# Minibinder against an IS200/IS605 family transposase

The target is an IS200/IS605 family transposase from an unclassified Candidatus Dependentiae bacterium; the chain shown may be one domain of it.

Target sequence: MYSKLYYHVVWKTKNKEPNIKNEFKKDLYLYIGQIIKTKGWHLIAIGGIENHVHILVQIEPQNTVSDLVCKIKSNSSRFIKLNFDPNFAWQEGYGVLTIDRHSVKRIKNYILNQEEHHKINI

Starting binder sequence: EDEMSDEEFEEFLKMFGNESYRDFLIRLLRMLRRAKRAKKRSKDDSEDLEIMISHLEAMAPDFLEELEEEEQEQ

Computed backbone of the complex, before any changes:
């Protein structure tokens, strides 16, 4: 089957709390990447700052964005709670946009540079 | 082709801090041990912890080989 279904997905921490700390952001992104890989989906980019996450993913037509987000949120919140922050929670809901294949590289670069675009003074 | 390669992902993650592969594996081992202990103690959440254990094991396929070597050091 030929499929080029690209989605830019964004979700936030509960109440926009800035509790995606630098101390575990690397582990969180690695773990999200593994969730996506295990499901047979294709992660093109991941990024964000302390209160939200962006991904650009390619998924197959038989899969839904809602199932993807549900699985990422549930598995990653448990991962964070066990290892880093027992009070961590994601906000209900997410944003999603379809991305045409001609925009994939531009959106990938946008996501990978989220820290640069949204730098917060310390 | 559009997918972020393992090498590209590792390079991206260096902006959040750089650590040796050995230190990463030790940290991953600690998380895996923590998940396994939580699974033994959990009545209601063992499926979620089984999933977490599976993901952690997949994050470091070489980890099992190095674990055999590291039991002599750590």

Every structure and binding effect described here is computed, not measured in a laboratory.

## Step 1: F16Y

The substitution F16Y, in the binder's first helix, makes computed binding go up. In the starting design, F16 lies against K25 and Y29 of the target. Y16 keeps both neighbors and adds a contact and a hydrogen bond with the target's E115. The likely reason is that tyrosine keeps the aromatic ring while its hydroxyl offers the acidic E115 a polar partner. Y16 is carried forward into the baseline.

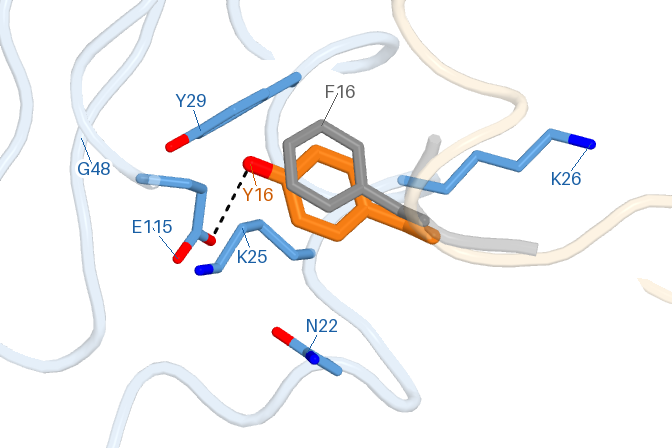
Close-up of F16Y, with the old side chain in gray, the new one in orange and target residues including K25, Y29 and E115 in blue. In every panel, a dashed line is a polar contact in that particular model; a bond that most other predictions lack is treated as absent in the text.

## Step 2: E3S, F12L and R34K

Three substitutions are made together: E3S in the N-terminal loop, F12L in helix 1 and R34K in helix 2. Predicted affinity decreases by a large amount, and the baseline stays as it was. Before the change, the binder's E3 hydrogen-bonds to H42 of the target, F12 sits against Y29, I46 and L112, and R34 rests on L82. For the variant, the model settles on no reliable placement, so its new contacts can't be read. Nothing here separates the three substitutions, and none can be singled out for the drop.

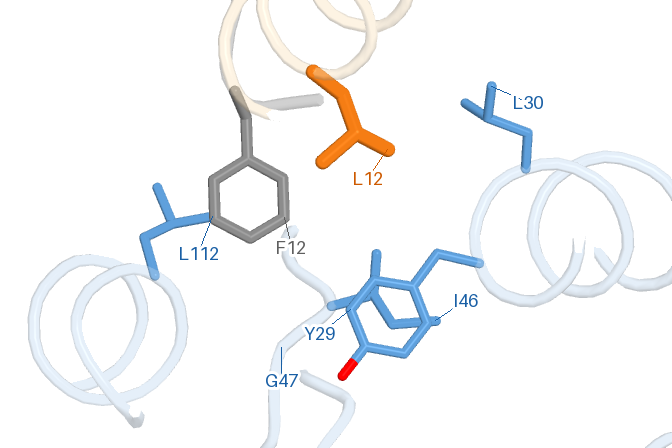
Close-up of F12L, near Y29, I46 and L112 of the target.

## Step 3: E1S

With E1S, at the very first residue of the binder, the predicted effect is positive. The contacts don't explain it: neither E1 nor S1 holds a steady contact with the target. The substitution does remove a negative charge from the flexible end of the chain, but whether that matters is not shown. S1 joins Y16 in the baseline.

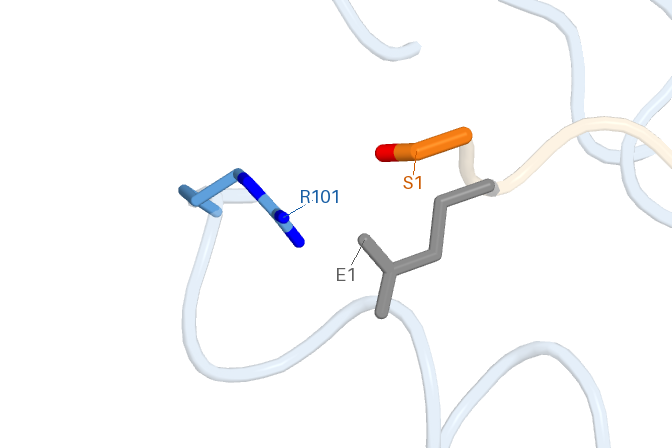
Close-up of E1S, with R101 of the target drawn.

## Step 4: R34K

R34K, now on its own in helix 2, sends computed binding down sharply, so R34 stays in the baseline. The binder's R34 makes a side-chain hydrogen bond to the backbone of L82 and also lies against L82 and N83. K34 has no steady contact with the target. Lysine keeps the positive charge, so charge alone appears not to be enough here; the lost contacts with L82 and N83 are a plausible part of the drop. Effects also reach helix 3, where L49 and M52 lose contact with R78, and M52 with F79.

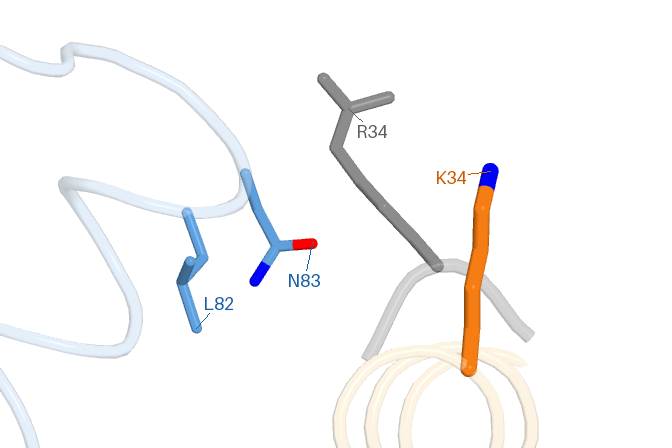
Close-up of R34K, beside L82 and N83 of the target.

## Step 5: E3Y

E3Y replaces the loop glutamate with a large aromatic residue, and predicted affinity decreases strongly. The baseline is unchanged. E3 both touches H42 of the target and hydrogen-bonds to it. With Y3, the model gives no dependable placement, so the new contacts can't be interpreted. Tyrosine is bulkier than glutamate and has no negative charge, and either difference may suit this spot poorly.

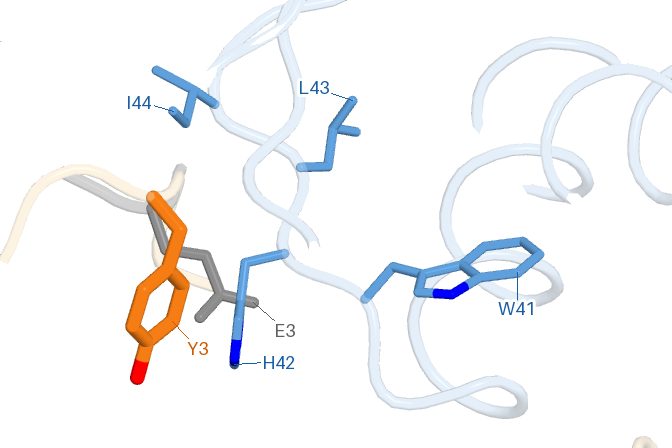
Close-up of E3Y, near W41, H42, L43 and I44 of the target.

## Step 6: D2E, E3S and H55N

This step combines D2E and E3S in the N-terminal loop with H55N in helix 3. The predicted effect is negative, though not among the most severe, and none of the three is kept. D2 had hydrogen-bonded to Y6 of the target and rested on I44; E2 only grazes K37. E3 loses its H42 partner, and S3 instead makes a backbone hydrogen bond to K37. N55 keeps the hydrogen bond to Y31 and gains one to T38, but no longer lies against I35 or T38. The loop therefore loses more than helix 3 does, which hints at the source of the drop without isolating it.

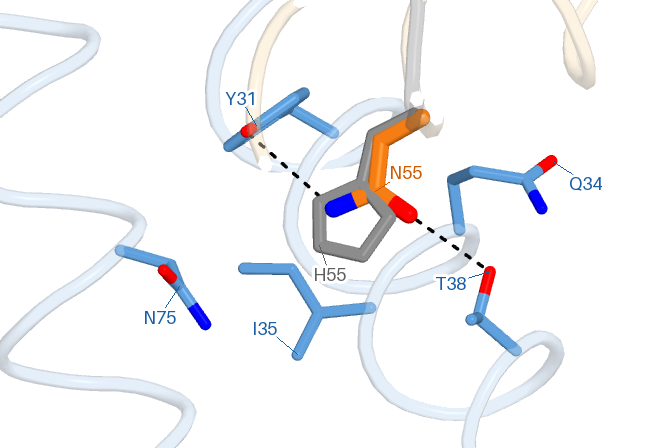
Close-up of H55N, around Y31, Q34, I35 and T38 of the target.

## Step 7: M4D, L13A and A38K

M4D in the loop, L13A in helix 1 and A38K in helix 2 are made together. Computed binding goes down by a wide margin, and the baseline stands. The binder's M4 pairs with L43 through backbone hydrogen bonding and covers I44 and L112; D4 has no steady contact. L13 had touched K26, Y29 and L30, while A13 only brushes L30. Position 38 is marginal before and out of contact after. The whole pose shifts, and D2 and E3 lose their hydrogen bonds to Y6 and H42. A charged side chain replacing M4 probably fits poorly beside I44 and L112, but the shared result can't confirm that.

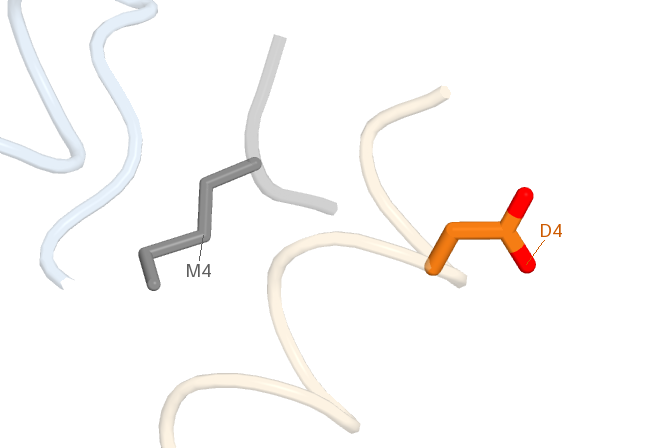
Close-up of M4D, with the old binder laid onto the new pose and no target residue near enough to be drawn.

## Step 8: I51F, H55S and L56Y

All three substitutions, I51F, H55S and L56Y, fall in helix 3. Predicted affinity decreases greatly, and the baseline is retained. Beforehand, I51 lightly touches Y31 and N75 of the target, H55 hydrogen-bonds to Y31 and also meets Q34, I35 and T38, and L56 lies against Y31. The variant has no trustworthy predicted placement, so the contacts offer no account of the loss. Two side chains grow and one shrinks, and their effects can't be told apart.

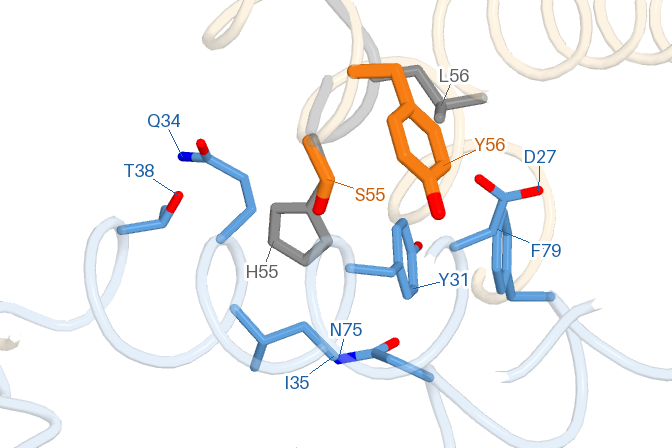
Close-up of H55S and L56Y, with the variant laid onto the earlier design's pose near Y31, Q34, I35 and T38 of the target.

## Step 9: A35F, D48I and M52Y

A35F in helix 2 is combined with D48I and M52Y in helix 3. The predicted effect is strongly negative, leaving the baseline in place. In that baseline, A35 just reaches L82 of the target, D48 forms a salt bridge with R78, and M52 covers Y31, R78, F79 and L82. Again the model finds no placement it can support. D48I does remove a negative charge that faces a positive one, a likely cost, but the other two substitutions may matter as much.

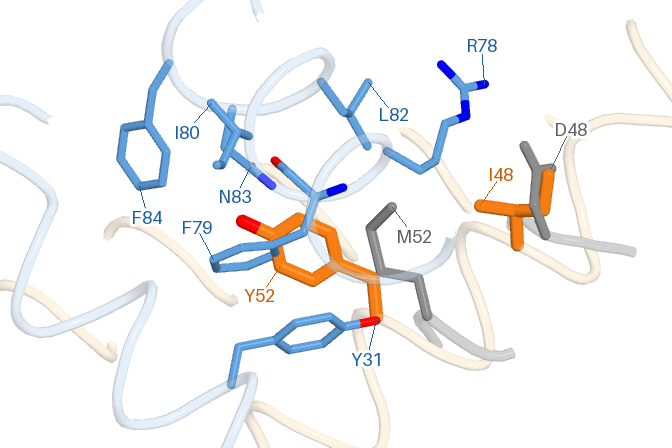
Close-up of M52Y and D48I, with the variant laid onto the earlier design's pose near Y31, R78, F79 and L82 of the target.

## Step 10: A35E

A35E is tried alone in helix 2, and computed binding drops a long way. The baseline keeps A35. The result is instructive because E35 gains what A35 lacked: contact with R78 and L82 of the target, and a salt bridge with R78. Next to it, however, R34 loses its hydrogen bond to the backbone of L82 and its contacts with L82 and N83. A new salt bridge may not repay that loss, although the contacts alone don't settle the matter.

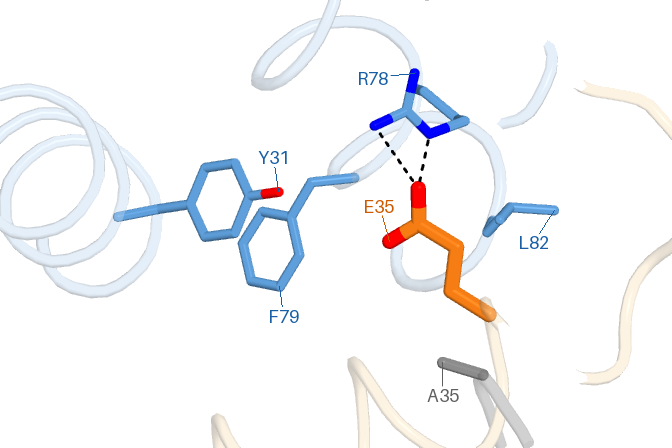
Close-up of A35E, near R78, F79 and L82 of the target.

## Step 11: F24V, R34K and A35E

F24V, R34K and A35E, all in helix 2, are made together, and predicted affinity increases. V24 touches K26 as well as L30 of the target, where F24 had met only L30. K34 grazes L82 and N83, and E35 rests on L82. Nearby, G17 and E19 gain backbone hydrogen bonds to K26, while E19 gives up its salt bridge with that lysine.

R34K and A35E each lower computed binding when made alone, so the gain depends on the combination. F24V has not been tested by itself, and the contacts don't show which pairing matters. All three substitutions enter the baseline, alongside S1 and Y16.

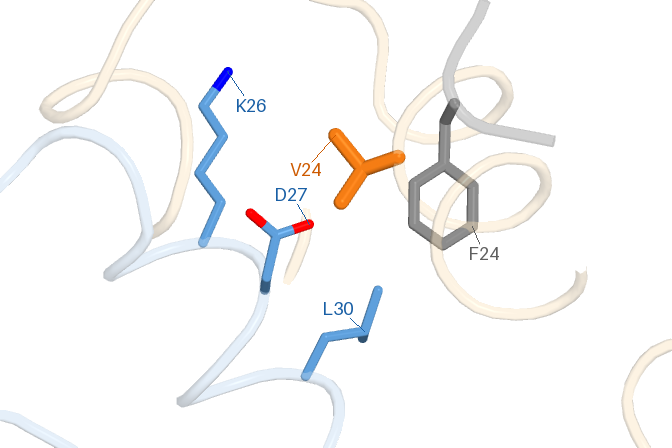
Close-up of F24V, beside K26, D27 and L30 of the target.

## Step 12: E3S

E3S is now made alone, and the predicted effect is negative and large. E3 stays. Its hydrogen bond to H42 of the target disappears, and S3 only skims G40 and W41. Serine is polar, but it is shorter and uncharged, which probably leaves it a poor substitute here. Helix 1 changes too: L13 loses Y29, and both M15 and Y16 lose their links to E115.

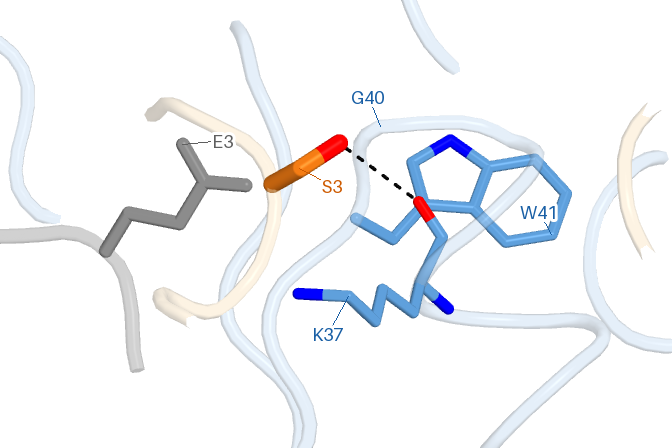
Close-up of E3S, with the old binder laid onto the new pose near K37, G40 and W41 of the target.

## Step 13: D45S

For D45S, near the start of helix 3, computed binding goes down, and the baseline keeps D45. The aspartate forms salt bridges with K71 and R78 of the target and a hydrogen bond to N75. S45 retains only a hydrogen bond to R78. Losing a negative charge between two positive residues is the probable cause. Neighboring D44 and D48 also lose contacts with K39, and D48 with K71.

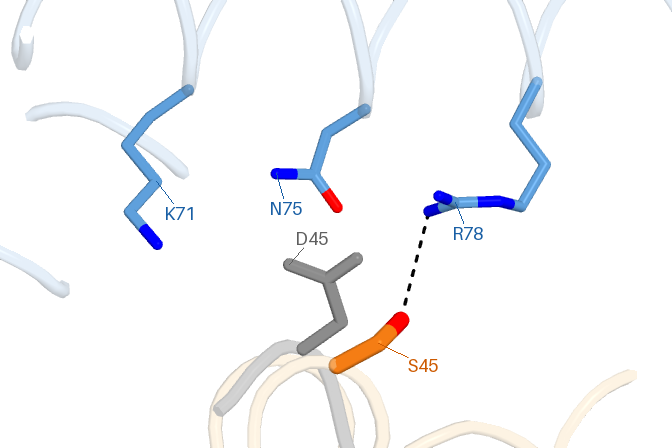
Close-up of D45S, among K71, N75 and R78 of the target.

## Step 14: D44E

D44E, one residue earlier, leaves predicted affinity about level, and D44 remains in the baseline. D44 bridges both K39 and K71 of the target; E44 keeps K39 but not K71. The negative charge is preserved, which may be why the lost partner costs so little.

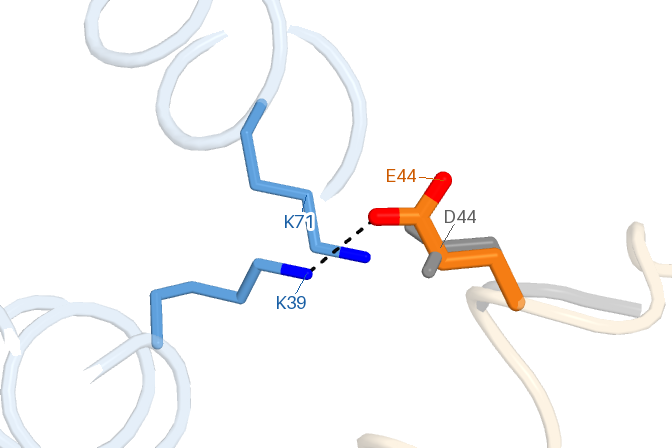
Close-up of D44E, between K39 and K71 of the target.

## Step 15: D44E, I51Q and I53V

D44E returns with I51Q and I53V, also in helix 3. Predicted affinity decreases, so the baseline holds. E44 now pairs with K71 of the target rather than K39, Q51 still lies against T38 as I51 did, and V53, like I53, has no steady contact. Since D44E alone is nearly neutral, the drop points toward I51Q, I53V or the combination, but the direct contacts don't say which.

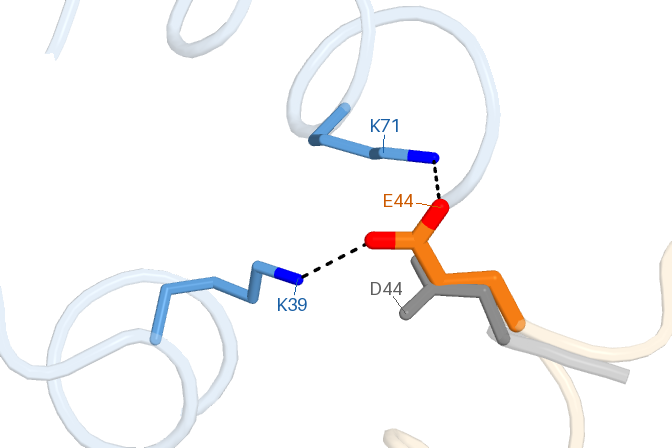
Close-up of D44E as made with I51Q and I53V, near K39 and K71 of the target.

## Step 16: L13F, R27Q and I51V

L13F in helix 1, R27Q in helix 2 and I51V in helix 3 are made together. Computed binding falls heavily, and the baseline is unchanged. F13 keeps K26 and Y29 of the target and adds L30. Q27 replaces a salt bridge to D27 with a hydrogen bond, and V51 still meets T38. Meanwhile F9 loses Y29 and L43, and F12 loses I46. The larger F13 may disturb its helix 1 neighbors, but the loss of charge at R27 could also contribute.

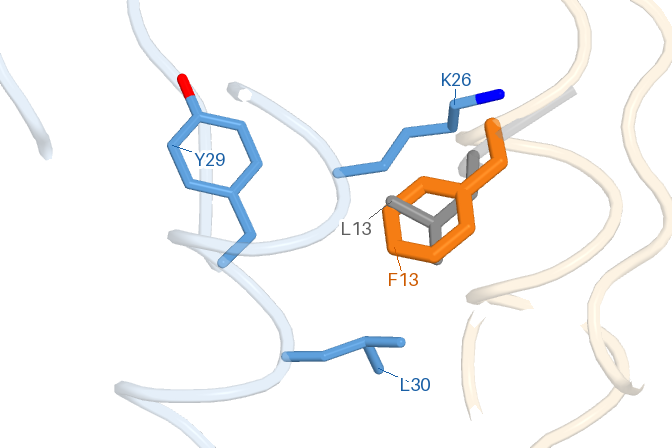
Close-up of L13F, near K26, Y29 and L30 of the target.

## The final design

The best design carries E1S, F16Y, F24V, R34K and A35E. Compared with the starting binder, its computed binding is up by a large margin.

Final binder sequence: SDEMSDEEFEEFLKMYGNESYRDVLIRLLRMLRKEKRAKKRSKDDSEDLEIMISHLEAMAPDFLEELEEEEQEQ

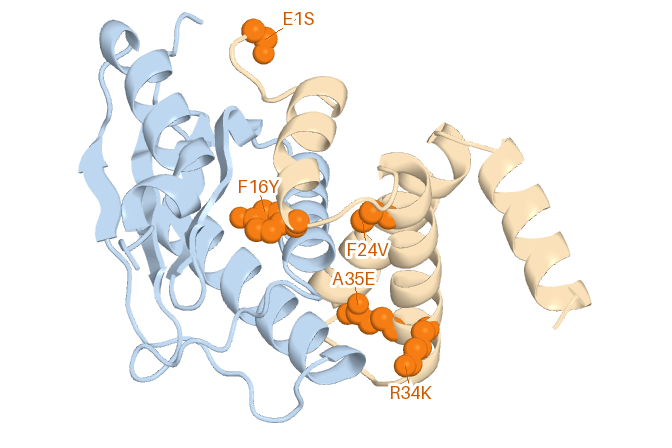
The whole final complex, with the target in pale blue, the binder in pale orange and the side chains that differ from the start as orange spheres.

## What this target wants from a binder

The predictions favor a glutamate at binder position 3, facing H42 of the target. Both serine and tyrosine do much worse there when tested alone. Next to it, M4 covers I44 and pairs with L43 through the backbone; a charge at position 4 looks risky, though it was tried only alongside other changes.

Helix 1 needs nonpolar side chains at F9, F12 and L13, set against Y29, L43, I46 and L112. At position 16, an aromatic ring with a hydroxyl is favored, since it can also reach E115.

Helix 2 is best treated as a unit. Lysine at 34 and glutamate at 35 each hurt alone, yet help when combined with valine at 24.

Helix 3 should present negative charge to K39, K71 and R78. Aspartate at 45 is clearly preferred to serine, while position 44 tolerates either acid. D48 appears to serve the same patch, but no substitution there was isolated. The same doubt covers I51, H55, M52 and L56, where changes came only in groups.

What to avoid, then, is giving up the acid at 3 or 45, or changing 34 or 35 without regard to its neighbors. A new contact is not enough if established ones are lost.